Q: The target is a class I SAM-dependent methyltransferase from Thermococcus.

Target sequence: MRKKFQEKHGFEPLDGHFLSVPIPTESADTVITTYAFHHVPDEEKEDAIKEMLRVLKPSGKIVIADVMFESEEEKMRIGEEDGLKEEIEDEYFVTVDKLRKICGKLGLECRFERVNRYVWIAELFTPDRKG

Starting nanobody: QVQLVESGGGLVQAGGSLRLSCAASRRVLDELDVAWFRQAPGKEREFVAKIDGFDDSTTYGDSVKGRFTISRDKGKNTVYLQMDSLKPEDTAVYYCAARLIGKRGLSPERFGYWGQGTQVTVSS

The two are predicted to dock like this:
Amino acid sequence: MRKKFQEKHGFEPLDGHFLSVPIPTESADTVITTYAFHHVPDEEKEDAIKEMLRVLKPSGKIVIADVMFESEEEKMRIGEEDGLKEEIEDEYFVTVDKLRKICGKLGLECRFERVNRYVWIAELFTPDRKG
Amino acid sequence: QVQLVESGGGLVQAGGSLRLSCAASRRVLDELDVAWFRQAPGKEREFVAKIDGFDDSTTYGDSVKGRFTISRDKGKNTVYLQMDSLKPEDTAVYYCAARLIGKRGLSPERFGYWGQGTQVTVSS
Repeated sequence: MRKKFQEKHGFEPLDGHFLSVPIPTESADTVITTYAFHHVPDEEKEDAIKEMLRVLKPSGKIVIADVMFESEEEKMRIGEEDGLKEEIEDEYFVTVDKLRKICGKLGLECRFERVNRYVWIAELFTPDRKG
Repeated sequence: QVQLVESGGGLVQAGGSLRLSCAASRRVLDELDVAWFRQAPGKEREFVAKIDGFDDSTTYGDSVKGRFTISRDKGKNTVYLQMDSLKPEDTAVYYCAARLIGKRGLSPERFGYWGQGTQVTVSS
């Protein structure tokens, strides 16, 4: 499984290395990160996405699977409802609305799927640049 | 805050079996990492087993691997620890602990929510 995945020029960044990925520019078909993006401080999330974009081939995509919330309001509401407020506040869980803003700023298209109460999958990709 | 409650502890003969349960005050256990720790008198808390909140993959401490099984009953908001082939060395207070998924590390400080513990005593 992992060997076939790597042969497609995809990879998963190690925890804490989003700002300087040791992979050549435009070398990956897909950049996948799972359960790690919430470690990136909020003010560094845009730069982390830019670095992931750097390593992608022009037609590639970024896949982020992590605990996310639709908005800061929902994040606070779920924390209260589920009794998880302190744990949620101790991390930098991204919100879908903030990720949409980053995508808009960087000229990316983005799609979101909610897998369950806490987990979302976000797909980020560049539209045709020569269009 | 979510509260966890362990049950099922007690006295059992060496070689016997016991099943612990962990329940929560909120219906969230089906999506959380849940772990069991134990603490014998005069010792630090020791990791026993963990079930992952997303895919239910399991991790075991070396001293219990092959004898203990952690499982989740989806829909019942409950996690179990089946303890087989019990030894006197398994005597301890057993704690249920939980956290949001995606976190790393198996030391006690990596878990934010804890039960009060249930005593397991294994006699010769």

A: All structures and binding outcomes here are computed, not measured.

Q: Numbering each chain sequentially, say we put R26W/L100I into the binder. Arg26 in CDR1 touches the target's Asp82 and hydrogen-bonds to the Glu80 and Glu81 backbone. Leu100 in CDR3 meets the target's Leu84, Glu87, Ile88, Phe93 and Tyr118. Gain, loss, or no real change?

A: A predicted loss. The variant has no reliable pose, so its contacts are unknown and neither change can be singled out. The starting nanobody remains the working design.

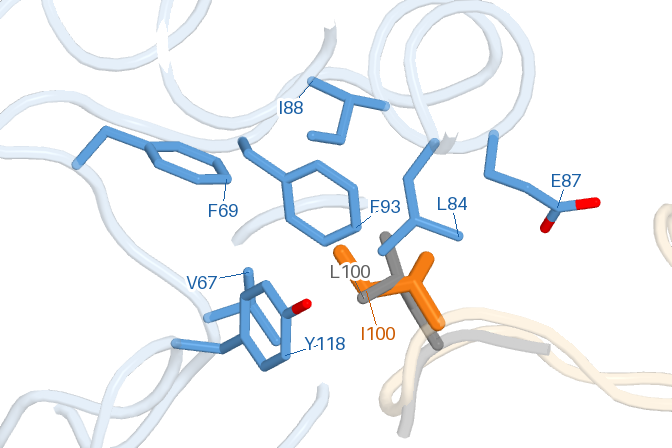
L100I near the target's Leu84, Glu87, Phe93 and Tyr118, with the old side chain gray, the new one orange and target residues blue. Throughout, dashed lines are the polar contacts of just the one model drawn; a bond that most other predictions lack is treated as absent in the text.

Q: Is E31Y/G112A predicted to make it bind better? Glu31 in CDR1 lies against the target's Asn116 and Tyr118, while Gly112 in CDR3 has no lasting contact.

A: Yes, predicted binding goes up, and this becomes the working design. Tyr31 keeps both neighbors and adds the target's Arg117, while Ala112 grazes its Glu87. The aromatic ring may cover that loop better, though the changes are not tested separately.

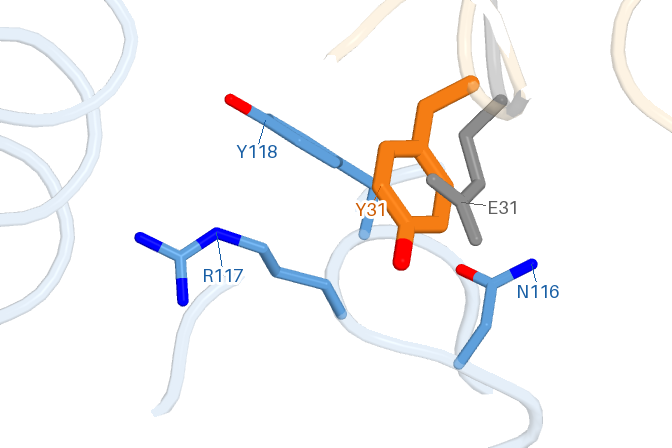
E31Y beside the target's Asn116, Arg117 and Tyr118.

Q: What's the computed binding outcome of K103L? Lys103 in CDR3 forms salt bridges with the target's Glu87, Asp90 and Glu91.

A: A predicted reduction. Leucine only brushes the target's His38, Glu87 and Glu91. An uncharged side chain cannot pair with that acidic cluster, which probably explains the drop.

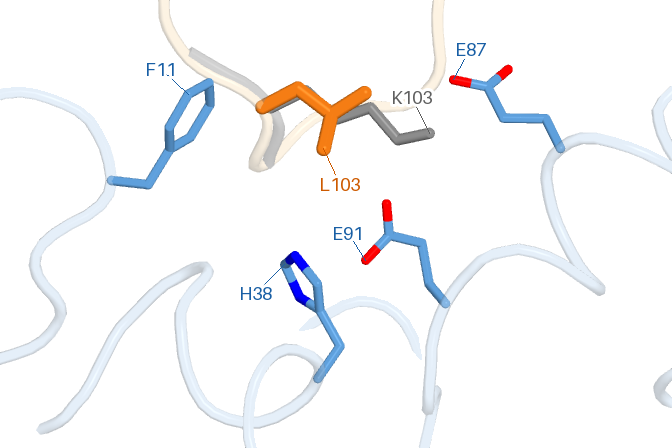
K103L, with the old binder laid onto the new pose, near the target's His38, Glu87 and Glu91.

Q: Is R26D predicted to bind less well than the working design? Arg26 rests against the target's Asp82 and hydrogen-bonds to its Glu81 backbone.

A: Yes, less well in the prediction. Asp26 has no stable contact, and the binder's Val2 loses its backbone hydrogen bond to the target's Gly83. Aspartate is probably too short, and its negative charge ill suited to this acidic stretch.

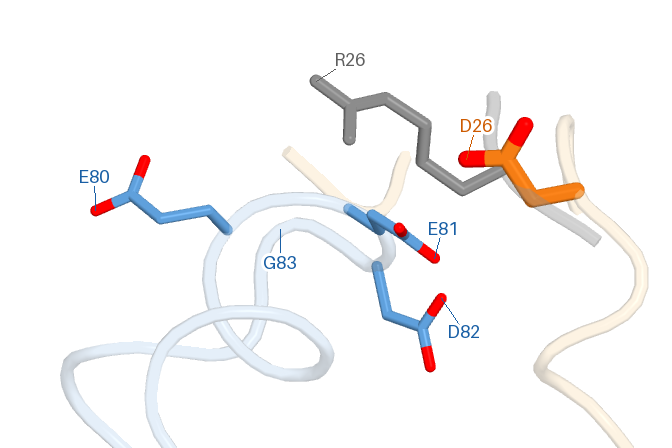
R26D near the target's Glu80, Glu81, Asp82 and Gly83.

Q: Leu32 in CDR1 sits against the target's Leu84. Is L32P a good or bad idea for predicted binding?

A: Bad idea: predicted binding drops sharply, and no dependable pose emerges. Proline restricts the backbone and lacks an amide hydrogen, so it may distort CDR1 as well as giving up leucine's reach.

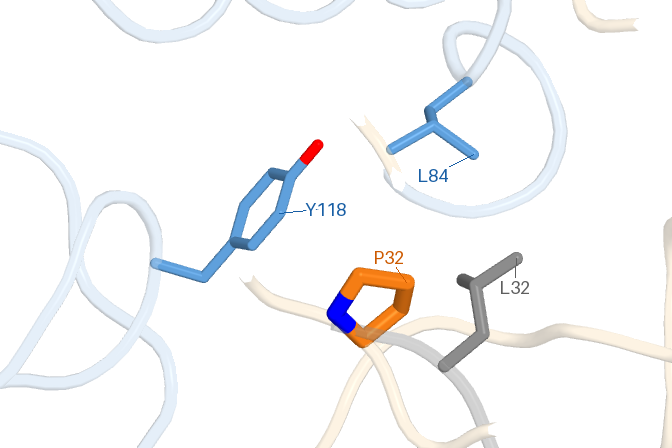
L32P near the target's Leu84 and Tyr118.

Q: Say we make V28Y, where the CDR1 valine touches the target's Asp82 and Leu84. Gain, loss, or no real change?

A: A computed loss. Tyr28 keeps only Asp82, and the binder's Val2 and Leu32 also lose touch with Leu84. The larger ring seems to disturb the hydrophobic group around that target leucine.

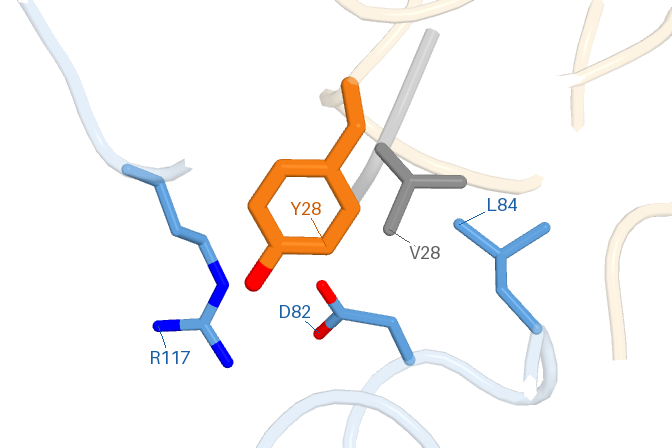
V28Y beside the target's Asp82, Leu84 and Arg117.

Q: Ile101 in CDR3 contacts the target's Val67. Does I101Y improve modelled binding?

A: No, it is predicted to bind worse, even though tyrosine reaches the target's Tyr35 and Val119 as well as Val67. The binder's Lys103 loses its salt bridge to Asp90, and Val28 loses Leu84. The added bulk may shift the binder's seating.

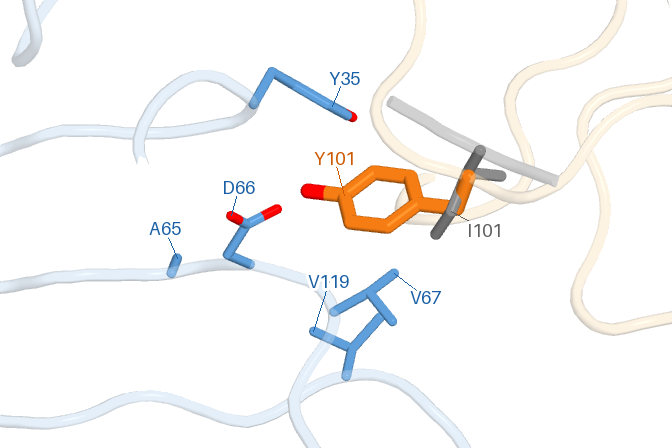
I101Y among the target's Tyr35, Val67 and Val119.

Q: What comes of K103S/Y113F? Lys103 pairs with the target's Glu87, Asp90 and Glu91, and Tyr113, also in CDR3, lies against its Leu84 and Glu87.

A: A large predicted reduction. Ser103 makes no lasting contact, while Phe113 keeps both neighbors. Losing the charge is a plausible cause given K103L, but the missing tyrosine hydroxyl may also matter.

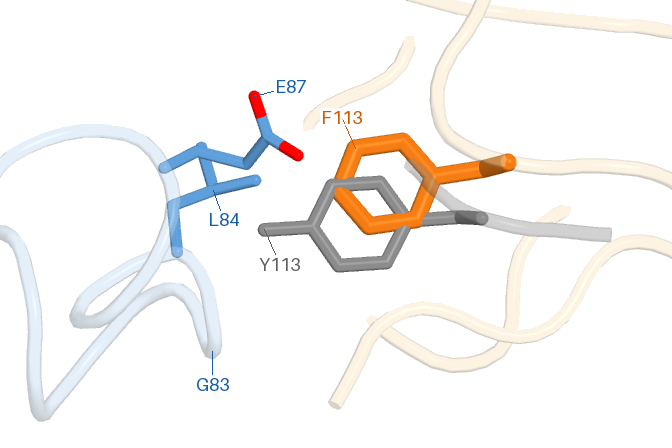
Y113F beside the target's Gly83, Leu84 and Glu87.

Q: Phe54 in CDR2 touches the target's Tyr35 and Val119. Would F54V be expected to bind less well than the working design?

A: No, it is expected to bind better, and it becomes the working design. Val54 keeps only Tyr35, so added contact does not explain the gain. A smaller side chain may let the binder settle more comfortably, and its Arg104 no longer sits close to the target's like-charged Arg2.

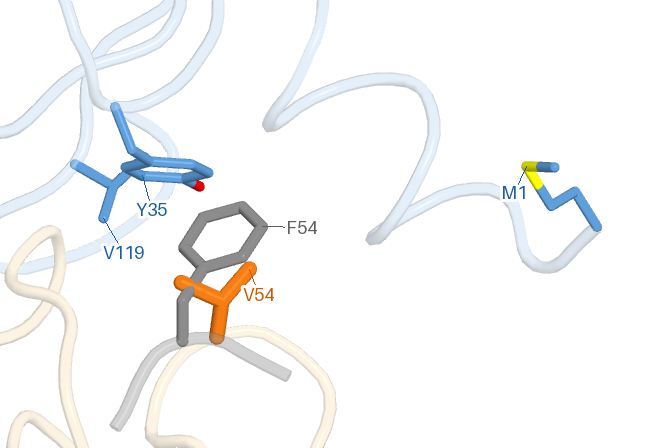
F54V near the target's Met1, Tyr35 and Val119.

Q: Leu100 now meets the target's Glu87, Phe93 and Tyr118, with a backbone hydrogen bond to Glu87. L100M: good idea or bad?

A: Neither, as predicted binding holds steady. Methionine trades Phe93 for the target's Val67 and keeps the rest. A flexible hydrophobic chain of similar size seems to serve equally well. The working design keeps leucine.

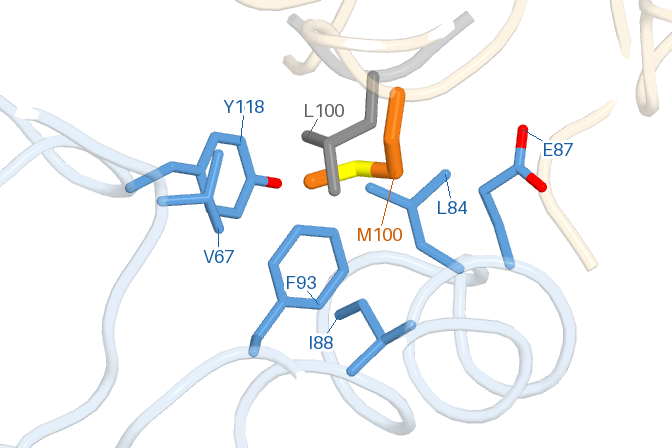
L100M among the target's Val67, Glu87, Phe93 and Tyr118.

Q: Say we introduce L32M, replacing the leucine that rests against the target's Leu84. Gain, loss, or no real change?

A: No real change is predicted, so Leu32 stays. Methionine also reaches Leu84, and it presumably preserves the hydrophobic contact without constraining the backbone as proline would.

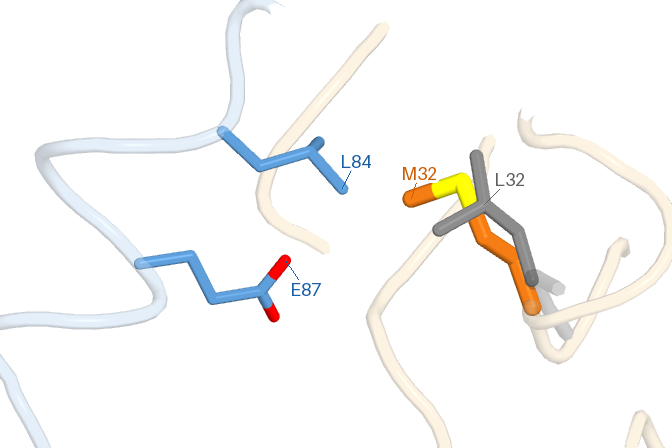
L32M beside the target's Leu84 and Glu87.

Q: Is I101P, at the isoleucine touching the target's Val67, predicted to make it bind better?

A: Yes, modelled binding goes up, giving a new working design. Pro101 keeps Val67. The binder's Ala112 now sits against the target's Glu87 and Tyr113 hydrogen-bonds to it, although Lys103 loses Asp90. Proline may hold CDR3 in a favorable shape without tyrosine's bulk.

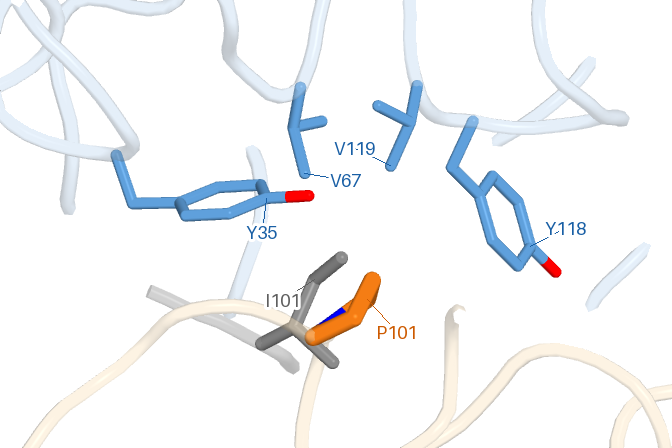
I101P near the target's Tyr35, Val67, Tyr118 and Val119.

Q: What's the outcome of K103L on this background, where Lys103 forms salt bridges with the target's Glu87 and Glu91?

A: A predicted reduction. Leu103 lies against the target's His38, but that apparently cannot make up for the lost charge pairing.

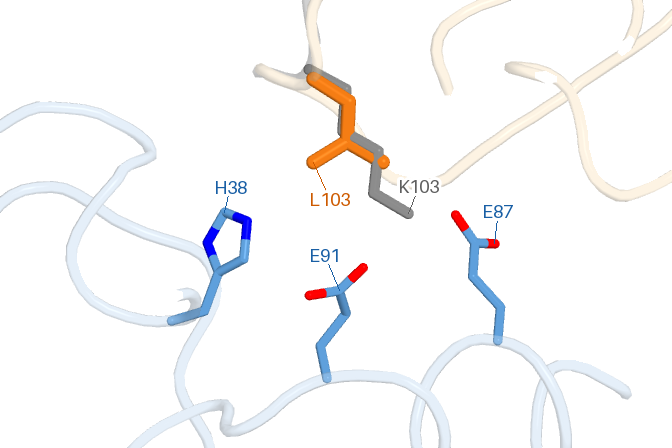
K103L near the target's His38, Glu87 and Glu91.

Q: Is G53A/L100Y predicted to bind less well than the working design? Gly53 in CDR2 just grazes the target's Asn116, and Leu100 meets its Glu87, Phe93 and Tyr118.

A: Yes, far less well in the prediction. Ala53 has no stable contact, while Tyr100 keeps leucine's neighbors and adds the target's Val67, Leu84 and Ile88. The contacts alone don't explain the loss. The ring may crowd the site, but neither change is isolated.

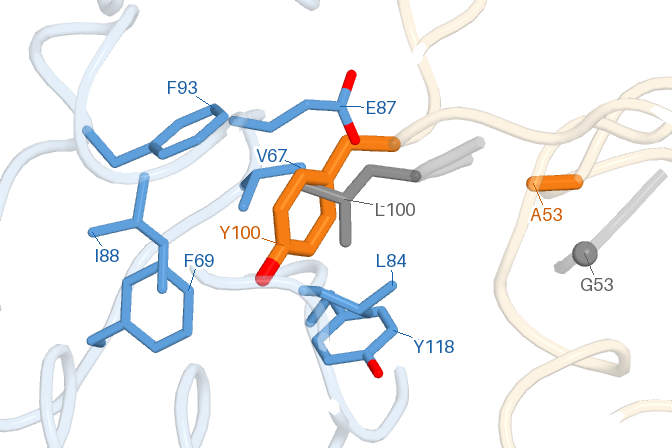
L100Y, from the G53A/L100Y variant, among the target's Val67, Leu84, Glu87, Ile88, Phe93 and Tyr118.

Q: Is G53S, at the glycine grazing the target's Asn116, a good or bad idea?

A: Neither: computed binding holds steady, and Gly53 stays. Serine makes no lasting contact. That a small side chain is tolerated here hints that Tyr100 is the greater problem in G53A/L100Y, without proving it.

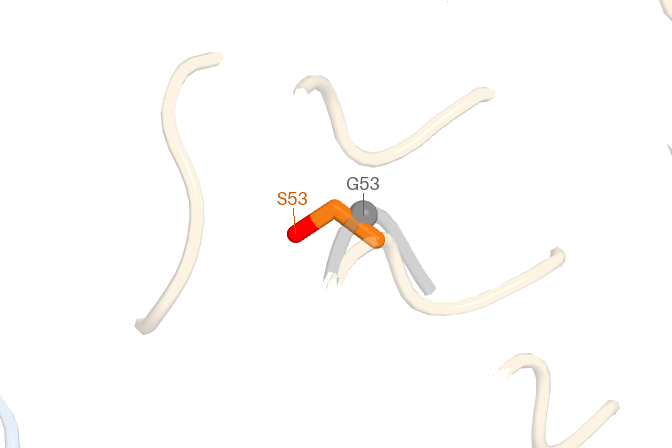
G53S, with no target residue close enough to be drawn.

Q: Say we combine V54F/K103L. Val54 lightly touches the target's Tyr35, Asn116 and Val119, and Lys103 pairs with its Glu87 and Glu91. Gain, loss, or no real change?

A: A large predicted loss. Phe54 lies against the target's Tyr35, Val115 and Val119, while Leu103 meets His38 and forms no salt bridges. The drop exceeds that of K103L alone, suggesting that phenylalanine adds a cost despite its wider contact.

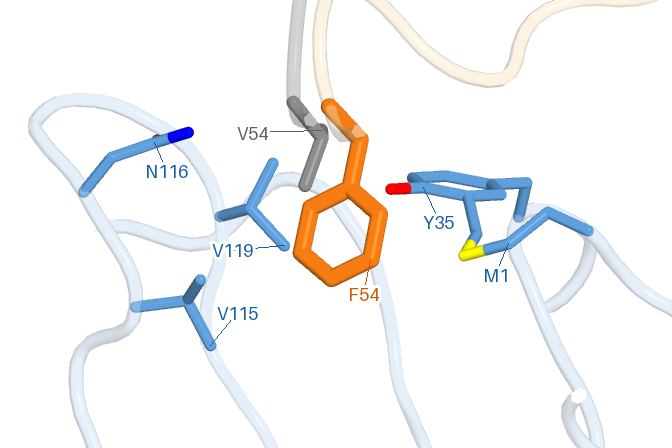
V54F near the target's Tyr35, Val115, Asn116 and Val119.

Q: Which design comes out best overall?

A: The one carrying E31Y/F54V/I101P/G112A. It is predicted to bind far better than the starting nanobody, with a confidently modelled interface.

Final sequence: QVQLVESGGGLVQAGGSLRLSCAASRRVLDYLDVAWFRQAPGKEREFVAKIDGVDDSTTYGDSVKGRFTISRDKGKNTVYLQMDSLKPEDTAVYYCAARLPGKRGLSPERFAYWGQGTQVTVSS

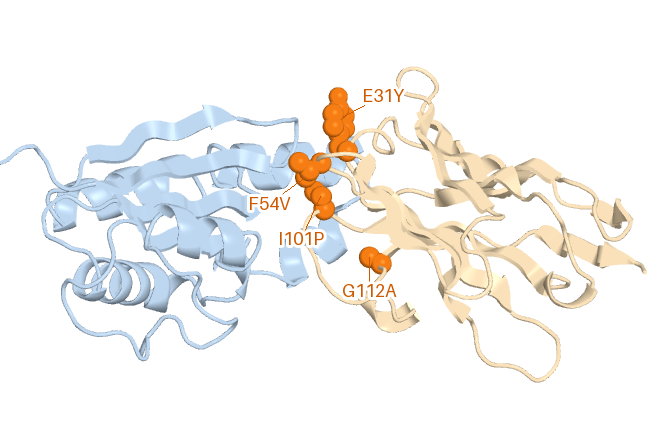
The whole final complex, with the target pale blue, the binder pale orange and side chains that differ from the start as orange spheres.

Q: What does this target want from a binder?

A: The predictions favor positive charge facing its acidic residues. The binder's Lys103 pairs with Glu87 and Glu91, and Arg26 reaches Glu81 and Asp82. Every variant replacing either is predicted to bind worse.

They also favor moderately sized hydrophobic side chains. The binder's Val28 lies by the target's Asp82, and leucine or methionine suits both position 32, against Leu84, and position 100, against Glu87 and Tyr118. Compact residues do best at 54 and 101: valine near the target's Tyr35 and proline against its Val67.

The binder's Tyr31 covers the target's Asn116 to Tyr118 and Ala112 meets Glu87, though these are supported only as a pair. Its Tyr113 contacts Leu84 and Glu87, and the Val2 backbone hydrogen-bonds to Gly83.

The predictions argue against an acidic residue at binder position 26, an uncharged one at 103, proline at 32, and aromatic rings at 28, 54, 101 and probably 100. At those last three positions, a ring touches more of the target yet comes with weaker predicted binding.